# Side chains at the interface of a minibinder and a bacterial ATP-grasp protein

## The starting design and its site

The starting design is a 79-residue minibinder that sits against a strand and a neighbouring helix of a bacterial ATP-grasp domain-containing protein. Both the structures and the verdicts on binding are predictions drawn from computer models, and none is a measurement.

Target sequence: MAEQYIAGREIYVSVIGNQRLQTYTPWELVIEKLPEGAPNIATSKLKWDPAYQEKVGVVTKAADLDKEMREKLKRLSKRIYRTLFLSGYARLDYRVTDDGQIYLLEANPNSQIARDEDFADSAKHSGLDYESLLQKIITLGLSYRGGA

Starting design: GEKRFEKENFTLFRDSDGDYVLIARLRSKDKSKLPALAVLFSENKLSESLEILRQRFKEYGLDDEFKEFKEAVKEFRKQ

Here is the predicted structure of the unmutated complex.
């Protein structure tokens, strides 16, 4: 049976740390050429097919969220990170519905951290340049003592 | 504090705003990924959220674990 669709916004929250956790600016995947009424769902084709992405106008950018939702996502992200025994860094991919339900779609402990990818862009938006981000990740790897 | 219900595969609690939060570590048939399931929902969305969760548990072959989760939700709500 086909995967059930959850209407809403696709939000990414990058989390970094072993014990003390920090989140970076929530990032959003937006489909700019999506017809009115069409499902706003990220599929494998949408995420990994550049030709399809250009066809439907996929961009990623800082999510426009009110303060309450930003704080709720920050708190939830840190709790999920701890509950899943993650360390170092991870990106959490969510679906946020118009009525405020939050669904974790995926936890990515090996998310892409290359320059100009979503993780690095969210860190840069939060005031951490790429070289400093890499240094922080290396330092967290050297000091890691938790179980996974 | 915060009331929690802990099982081998999931944690269920209420957050500071009164919403239910489920966090589950799922067994993966594909060991290359760390599958997880988390849902934040209000009480009046319980039925909708349970159906979405049922489908996600089924995708991972975890129908029995979903039955255990439903039972845990019933226990949590009795209090």
């Amino acid at each position: 049976m086909a995967e059930q669709y959850i209407a809403g916004r696709e939000i990414y929250v990058s989390v970094i740390g072993n014990q003390r956790l920090q989140t970076y600016t929530p990032w959003e995947l937006v489909i700019e050429k999506l017809p009115e009424g069409a499902p706003n769902i990220a599929t494998s084709k949408l995420k990994w097919d550049p030709a399809y992405q250009e066809k439907v106008g996929v961009v990623t950018k800082a999510a426009d969220l009110d303060k309450e939702m930003r704080e709720k996502l920050k708190r939830l992200s840190k709790r999920i990170y701890r509950t899943l025994f993650l360390s170092g860094y991870a990106r959490l991919d969510y679906r946020v519905t118009d009525d405020g339900q939050i669904y974790l779609l995926e936890a990515n402990p090996n998310s892409q951290i290359a320059r100009d990818e979503d993780f690095a862009d969210s860190a840069k938006h939060s005031g951490l340049d790429y070289e400093s981000l890499l240094q922080k990740i290396i330092t967290l790897g050297l000091s890691y003592r938790g179980g996974a | 504090g915060e009331k929690r219900f802990e099982k081998e595969n999931f944690t269920l609690f209420r957050d500071s705003d009164g919403d239910y939060v489920l966090i589950a570590r799922l067994r993966s048939k594909d060991k290359s990924k760390l599958p997880a399931l988390a849902v934040l929902f209000s009480e009046n969305k319980l039925s909708e959220s349970l159906e979405i969760l049922r489908q996600r548990f089924k995708e991972y072959g975890l129908d029995d674990e979903f039955k255990e989760f439903k039972e845990a939700v019933k226990e949590f709500r009795k209090q």

The binder's fourth strand pairs with a strand of the target, with Ala38 and Leu40 forming backbone hydrogen bonds to the target's Leu104 and Ile102. The binder's sheet rests on the target helix that runs through Lys72, Arg79 and Leu84, while its first helix lies over the target's Ile6 and Tyr103.

All mutations are in the binder. Each mutant is built on and compared with the reference, the best design up to that point.

## The sheet face and the first helix

The first mutant has valine in place of Phe13, tyrosine in place of Asp17 and tyrosine in place of Ile52. On the target, Phe13 rests against Arg79, Asp17 pairs with Lys72 but lies near the like-charged Glu68, and Ile52 touches Ile6 and Tyr103. The combination is predicted to stabilize the complex and becomes the reference. Val13 and Tyr52 keep their predecessors' partners, Tyr17 grazes the target's Arg75, and the binder's Glu2 gains a salt bridge to that arginine. Relief of charge repulsion or a broader side chain at 52 may help, but the contributions cannot be separated.

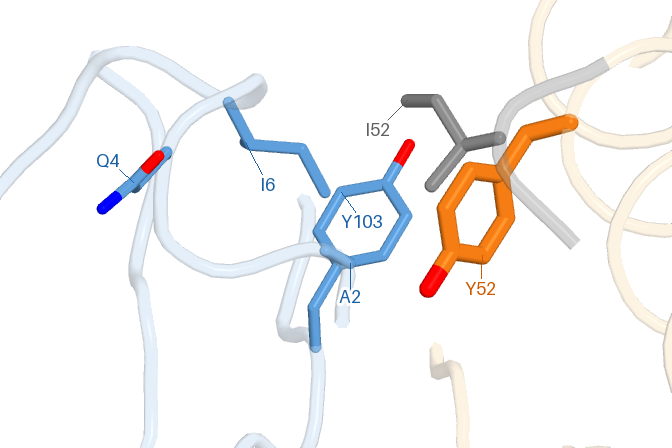
Tyrosine in place of Ile52 near the target's Ile6 and Tyr103, with the old side chain gray, the new one orange and target residues blue. These views use one predicted model apiece and draw its polar contacts as dashes; the description keeps to bonds found in a majority of the models.

Leucine in place of Tyr52 changes only the residue covering the target's Ile6 and Tyr103. This is predicted to destabilize the complex, so tyrosine stays. Leucine reaches the same two partners, although Glu2 loses its bridge to the target's Arg75. A flat ring probably covers this patch better than a smaller, branched side chain.

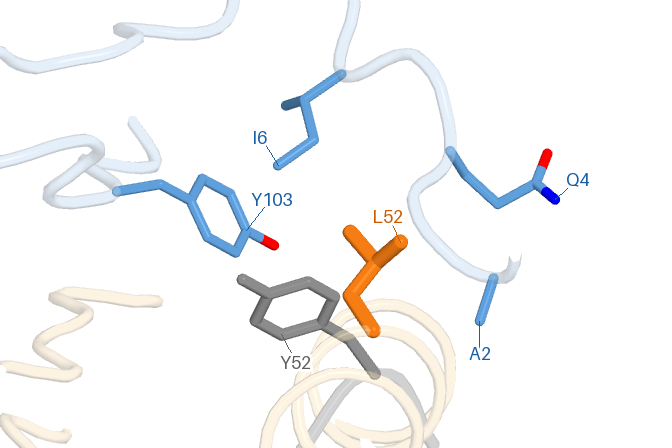
Leucine in place of Tyr52, with the target's Ala2, Gln4, Ile6 and Tyr103.

## The paired strand and its neighbours

Phenylalanine in place of Ala38 alters a residue that nestles against the target's Ile80 and Leu104 while bonding to the latter's backbone. Strong destabilization of the complex is predicted, and alanine is retained. The mutant cannot be placed reliably on the target, plausibly because a ring does not fit where the strands meet.

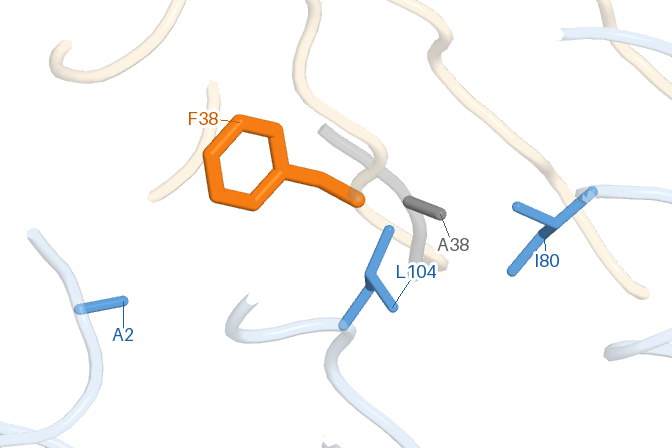
Phenylalanine in place of Ala38, laid onto the reference pose beside the target's Ile80 and Leu104.

Another mutant combines tyrosine in place of Arg25, leucine in place of Val39 and methionine in place of Leu40. The original residues touch, respectively, the target's Leu84 and Phe85, its Tyr103 and its Ile102. The set is predicted to destabilize the complex and is dropped. Leu39 keeps its partner and Met40 extends to the target's Lys72 and Leu76, but Tyr25 finds no lasting contact and Glu2 loses the target's Arg75. These losses may outweigh the added packing.

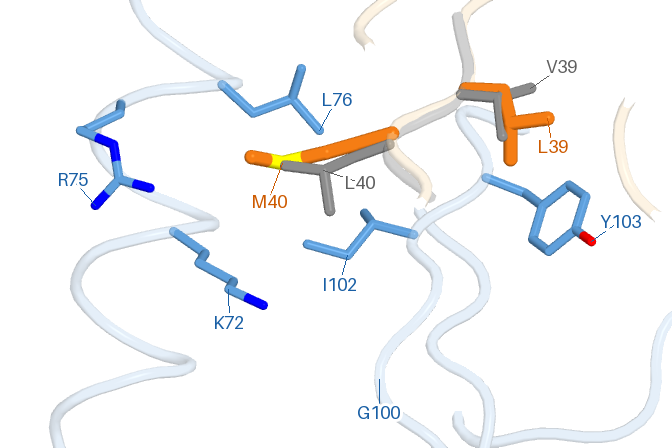
Methionine in place of Leu40 and leucine in place of Val39, with the target's Lys72, Leu76, Ile102 and Tyr103.

Valine in place of Ser49 removes a hydroxyl that hydrogen-bonds to the target's Gln101. The mutation is predicted to stabilize the complex and joins the reference. Valine only brushes the target's Tyr103, while the binder's Leu40 now reaches the target's Leu76. An exposed hydrogen bond competes with water and may be worth less than a better-seated strand.

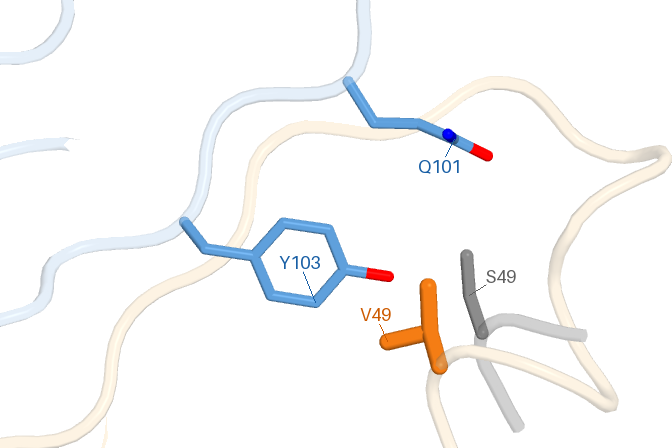
Valine in place of Ser49, beside the target's Gln101 and Tyr103.

Proline in place of Glu2, proline in place of Asp19 and methionine in place of Lys45 come together. The old residues form salt bridges with the target's Arg75 and Arg79, its Lys72 and its Asp99, respectively, and Lys45 also leans on the target's Gln101. The complex is predicted to be greatly destabilized, and the reference stands. No dependable binding arrangement emerges. The lost charge pairs could be responsible, as could proline at strand position 19, since it has no backbone amide hydrogen to donate.

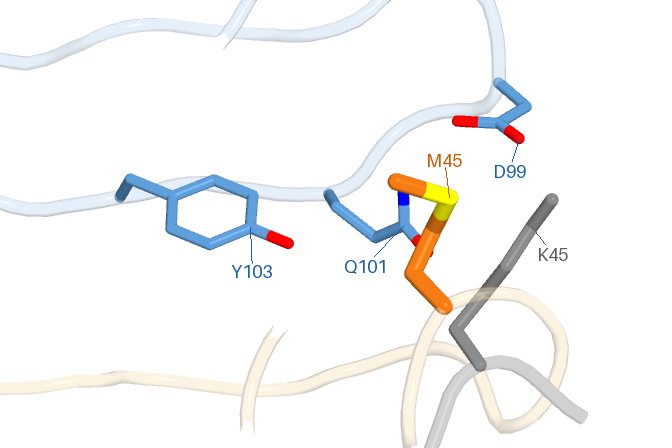
Methionine in place of Lys45, superimposed on the reference pose near the target's Asp99, Gln101 and Tyr103.

The next mutant carries valine in place of Leu40, arginine in place of Lys45 and phenylalanine in place of Tyr52. On the target, Leu40 touches Leu76 and Ile102, Lys45 meets Asp99 and Gln101, and Tyr52 covers Ala2, Ile6 and Tyr103. Together they are predicted to destabilize the complex severely, and none is kept. Nearly all partners persist, with Phe52 exchanging the target's Ala2 for Gln4, so the contacts do not explain the loss.

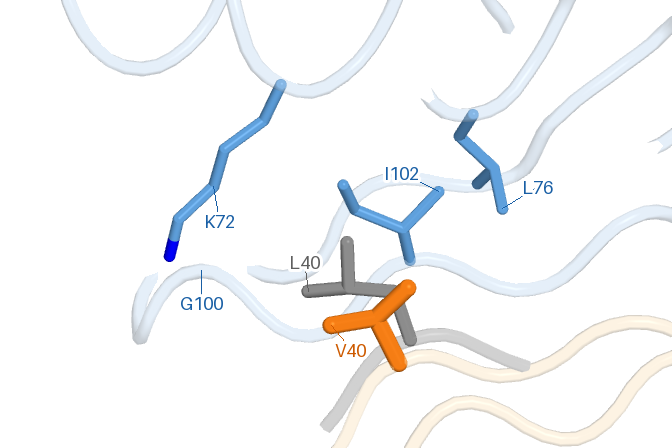
Valine in place of Leu40, with the target's Lys72, Leu76 and Ile102.

Leucine in place of Tyr52 returns, now alongside Val49, where the tyrosine spans the target's Ala2, Ile6 and Tyr103. It is again predicted to destabilize the complex and is set aside. Leucine holds only the target's Tyr103, and Leu40 loses the target's Leu76. The shorter side chain seems unable to cover the whole patch.

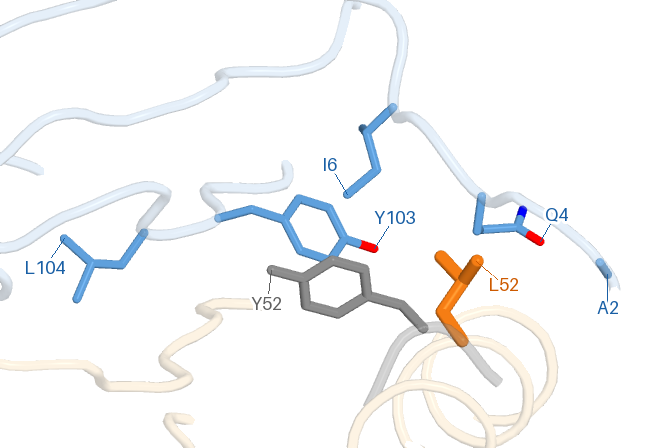
Leucine in place of Tyr52 in the Val49 background, with the target's Ala2, Ile6 and Tyr103.

Aspartate in place of Ala38 puts a charge where a methyl group meets the target's Ile80 and Leu104. The prediction is a large destabilization of the complex, leaving the reference unchanged. No trustworthy pose is found. Burying a carboxylate among nonpolar residues is costly, and with the phenylalanine result this suggests a site that is both tight and hydrophobic.

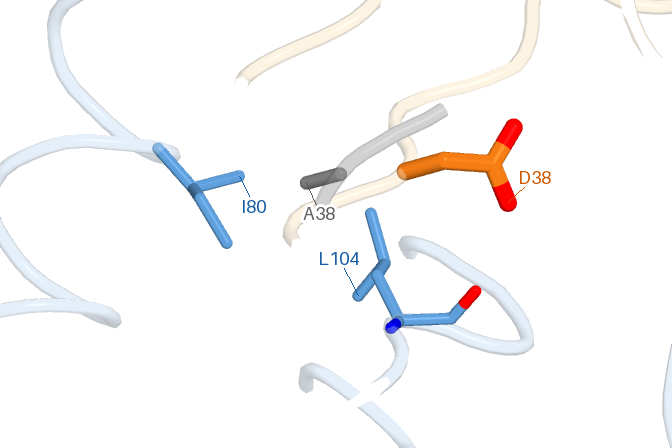
Aspartate in place of Ala38, overlaid on the reference pose next to the target's Ile80 and Leu104.

## The flanking loops and helices

Glutamine in place of Glu48 neutralizes a residue that only skims the target's Tyr103. The predicted stability of the complex is essentially unchanged, and glutamate remains. Glutamine makes the same glancing contact, so this negative charge appears to matter little.

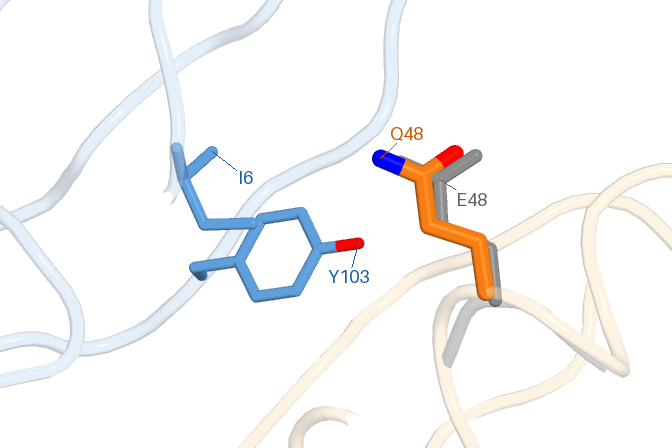
Glutamine in place of Glu48, near the target's Ile6 and Tyr103.

Proline in place of Ala36 affects the loop leading into the paired strand, where alanine touches the target's Leu84. Predicted to stabilize the complex, this mutant becomes the reference. Proline keeps that contact and adds the target's Leu104. Its ring probably supplies extra nonpolar surface and may also hold the loop in a shape suited to binding.

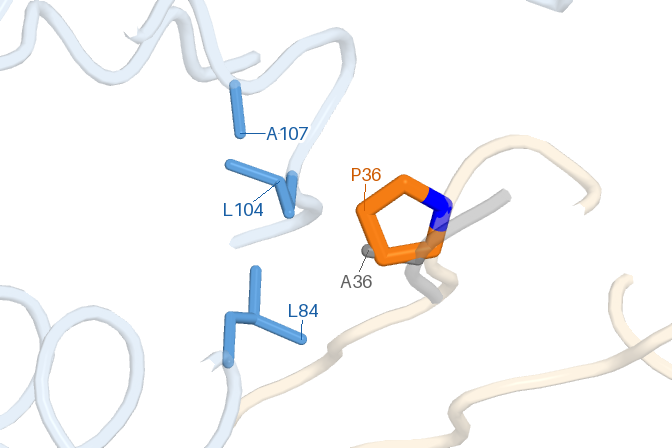
Proline in place of Ala36, with the target's Leu84, Leu104 and Ala107.

Methionine in place of Leu40 is joined by arginine in place of Glu48 and glutamate in place of Lys70. Leu40 lies against the target's Leu76 and Ile102, whereas the other two have no persistent partner on the target. This mutant is predicted to destabilize the complex greatly and is discarded. Met40 keeps leucine's contacts and adds the target's Lys72, while both reversed charges stay clear of the target. The contacts leave the result unexplained, though methionine's flexibility or altered charge pairing within the binder might contribute.

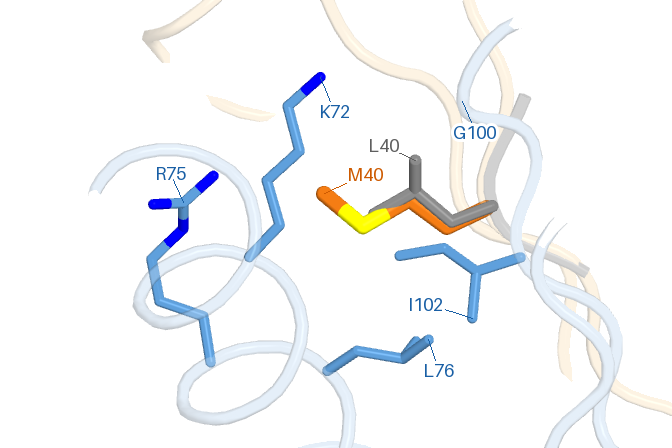
Methionine in place of Leu40, with the target's Lys72, Arg75, Leu76 and Ile102.

A further mutant has serine in place of Val13, tyrosine in place of Lys45 and phenylalanine in place of Tyr52. On the target, Val13 touches Arg79, Lys45 pairs with Asp99 and leans on Gln101, and Tyr52 covers Ile6 and Tyr103. A large destabilization of the complex is predicted, and the reference holds. Ser13 and Tyr45 hydrogen-bond to the target's Arg79 and Asp99, respectively, and Phe52 keeps both partners. The binder's Tyr17 and Leu40 gain the target's Lys72, but its Val21 loses the target's Leu76. The new hydrogen bonds may be poor substitutes for nonpolar packing and a salt bridge.

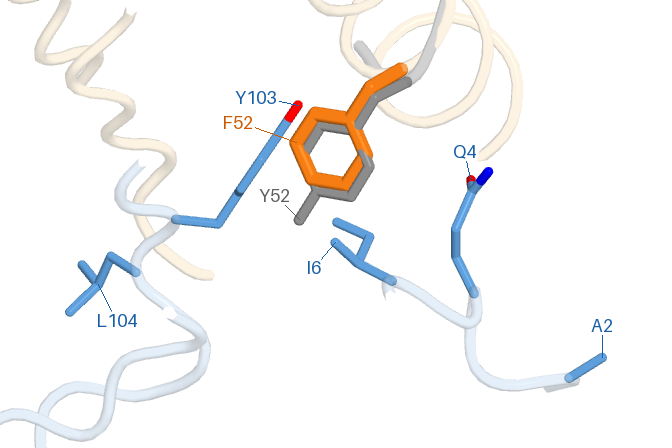
Phenylalanine in place of Tyr52, with the target's Ala2, Gln4, Ile6 and Tyr103.

Aspartate in place of Tyr17 and isoleucine in place of Tyr52 restore two starting residues, accompanied by aspartate in place of Pro35. Tyr17 rests on the target's Arg75, Tyr52 covers the target's Ile6 and Tyr103, and Pro35 has no regular partner. The three are predicted to destabilize the complex and are not carried forward. Asp17 forms a salt bridge with the target's Arg75, Asp35 stays out of contact, and Ile52 loses the target's Ile6. Reduced coverage at 52 would fit the leucine results, although it is not isolated here.

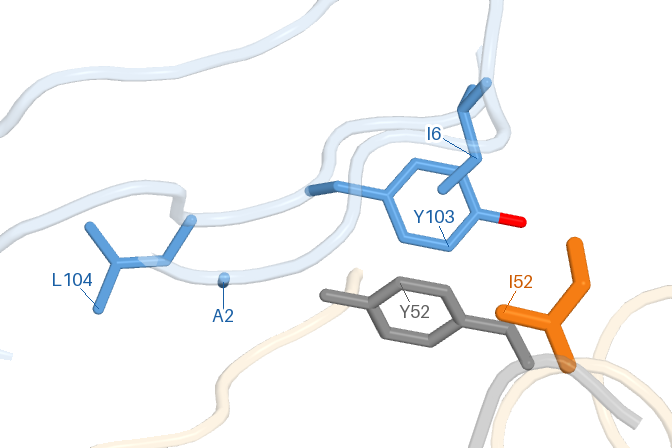
Isoleucine in place of Tyr52, with the target's Ala2, Ile6 and Tyr103.

## The strand register and the second helix

Methionine in place of Ala38, alanine in place of Val39 and methionine in place of Phe41 reshape the paired strand. On the target, Ala38 meets Ile80 and Leu104, Val39 rests on Tyr103, and Phe41 grazes Gln101. The complex is predicted to be strongly destabilized, so all three are rejected. The binder shifts: Met38 keeps its backbone bond but no longer packs against the target's Leu104, Ala39 makes only faint contacts, and Met41 makes none that last. The binder's Ile23 loses the target's Ile80, and its Arg25 and Pro36 lose the target's Leu84. Bulk at 38 may lever the sheet away from the helix, although the other mutations could share the blame.

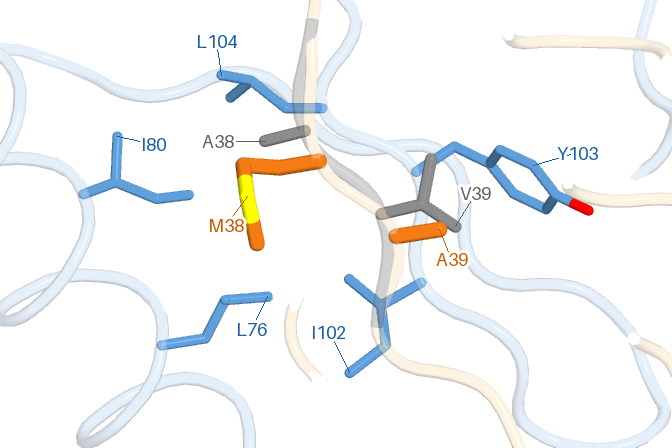
Methionine in place of Ala38 and alanine in place of Val39, with the target's Ile80, Ile102, Tyr103 and Leu104.

Alanine in place of Val73 shortens a residue of the binder's second helix that has no sustained contact with the target. It is predicted to destabilize the complex greatly, and valine is kept. Ala73 is likewise out of contact, and the only gain is Pro36 touching the target's Ala107. The interface offers no explanation; valine may support the binder's own fold.

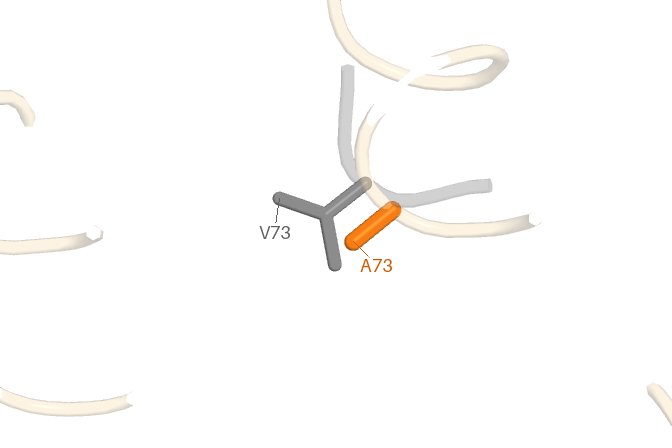
Alanine in place of Val73, with no target residue close enough to be drawn.

## What the target wants from a binder

The best design carries Val13, Tyr17, Pro36, Val49 and Tyr52. It is predicted to form a far more stable complex than the starting design, with a confidently modelled interface.

Final design: GEKRFEKENFTLVRDSYGDYVLIARLRSKDKSKLPPLAVLFSENKLSEVLEYLRQRFKEYGLDDEFKEFKEAVKEFRKQ

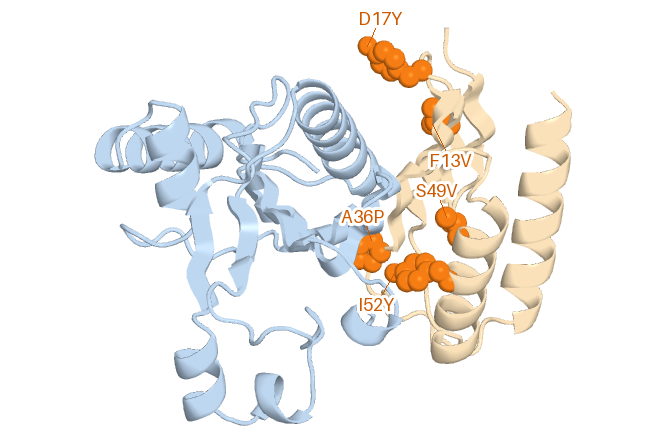
The final complex, with the target pale blue, the binder pale orange and side chains that differ from the start as orange spheres.

The predictions favor a binder that pairs its strand with the target's Ile102 and Leu104 and surrounds that pairing with well-fitted nonpolar side chains. Position 38 suits a small, uncharged alanine against the target's Ile80 and Leu104. Proline is favored over alanine at 36, valine over serine at 49, and tyrosine over leucine at 52, where the ring covers the target's Ile6 and Tyr103.

The evidence elsewhere is less direct, because the other interface positions change only in combination or not at all. The best design keeps Val39 and Leu40 on the paired strand and lays Val13, Tyr17, Val21, Ile23 and Arg25 along the target's helix. Its Glu2, Asp19 and Lys45 supply complementary charges for the target's Arg79, Lys72 and Asp99.

The predictions argue against bulk or negative charge at 38, a smaller aliphatic residue at 52, and trimming Val73, even though it lies outside the interface. They also caution against choosing a mutation merely because it adds a contact or a hydrogen bond, since several mutants gain one and are still predicted to destabilize the complex.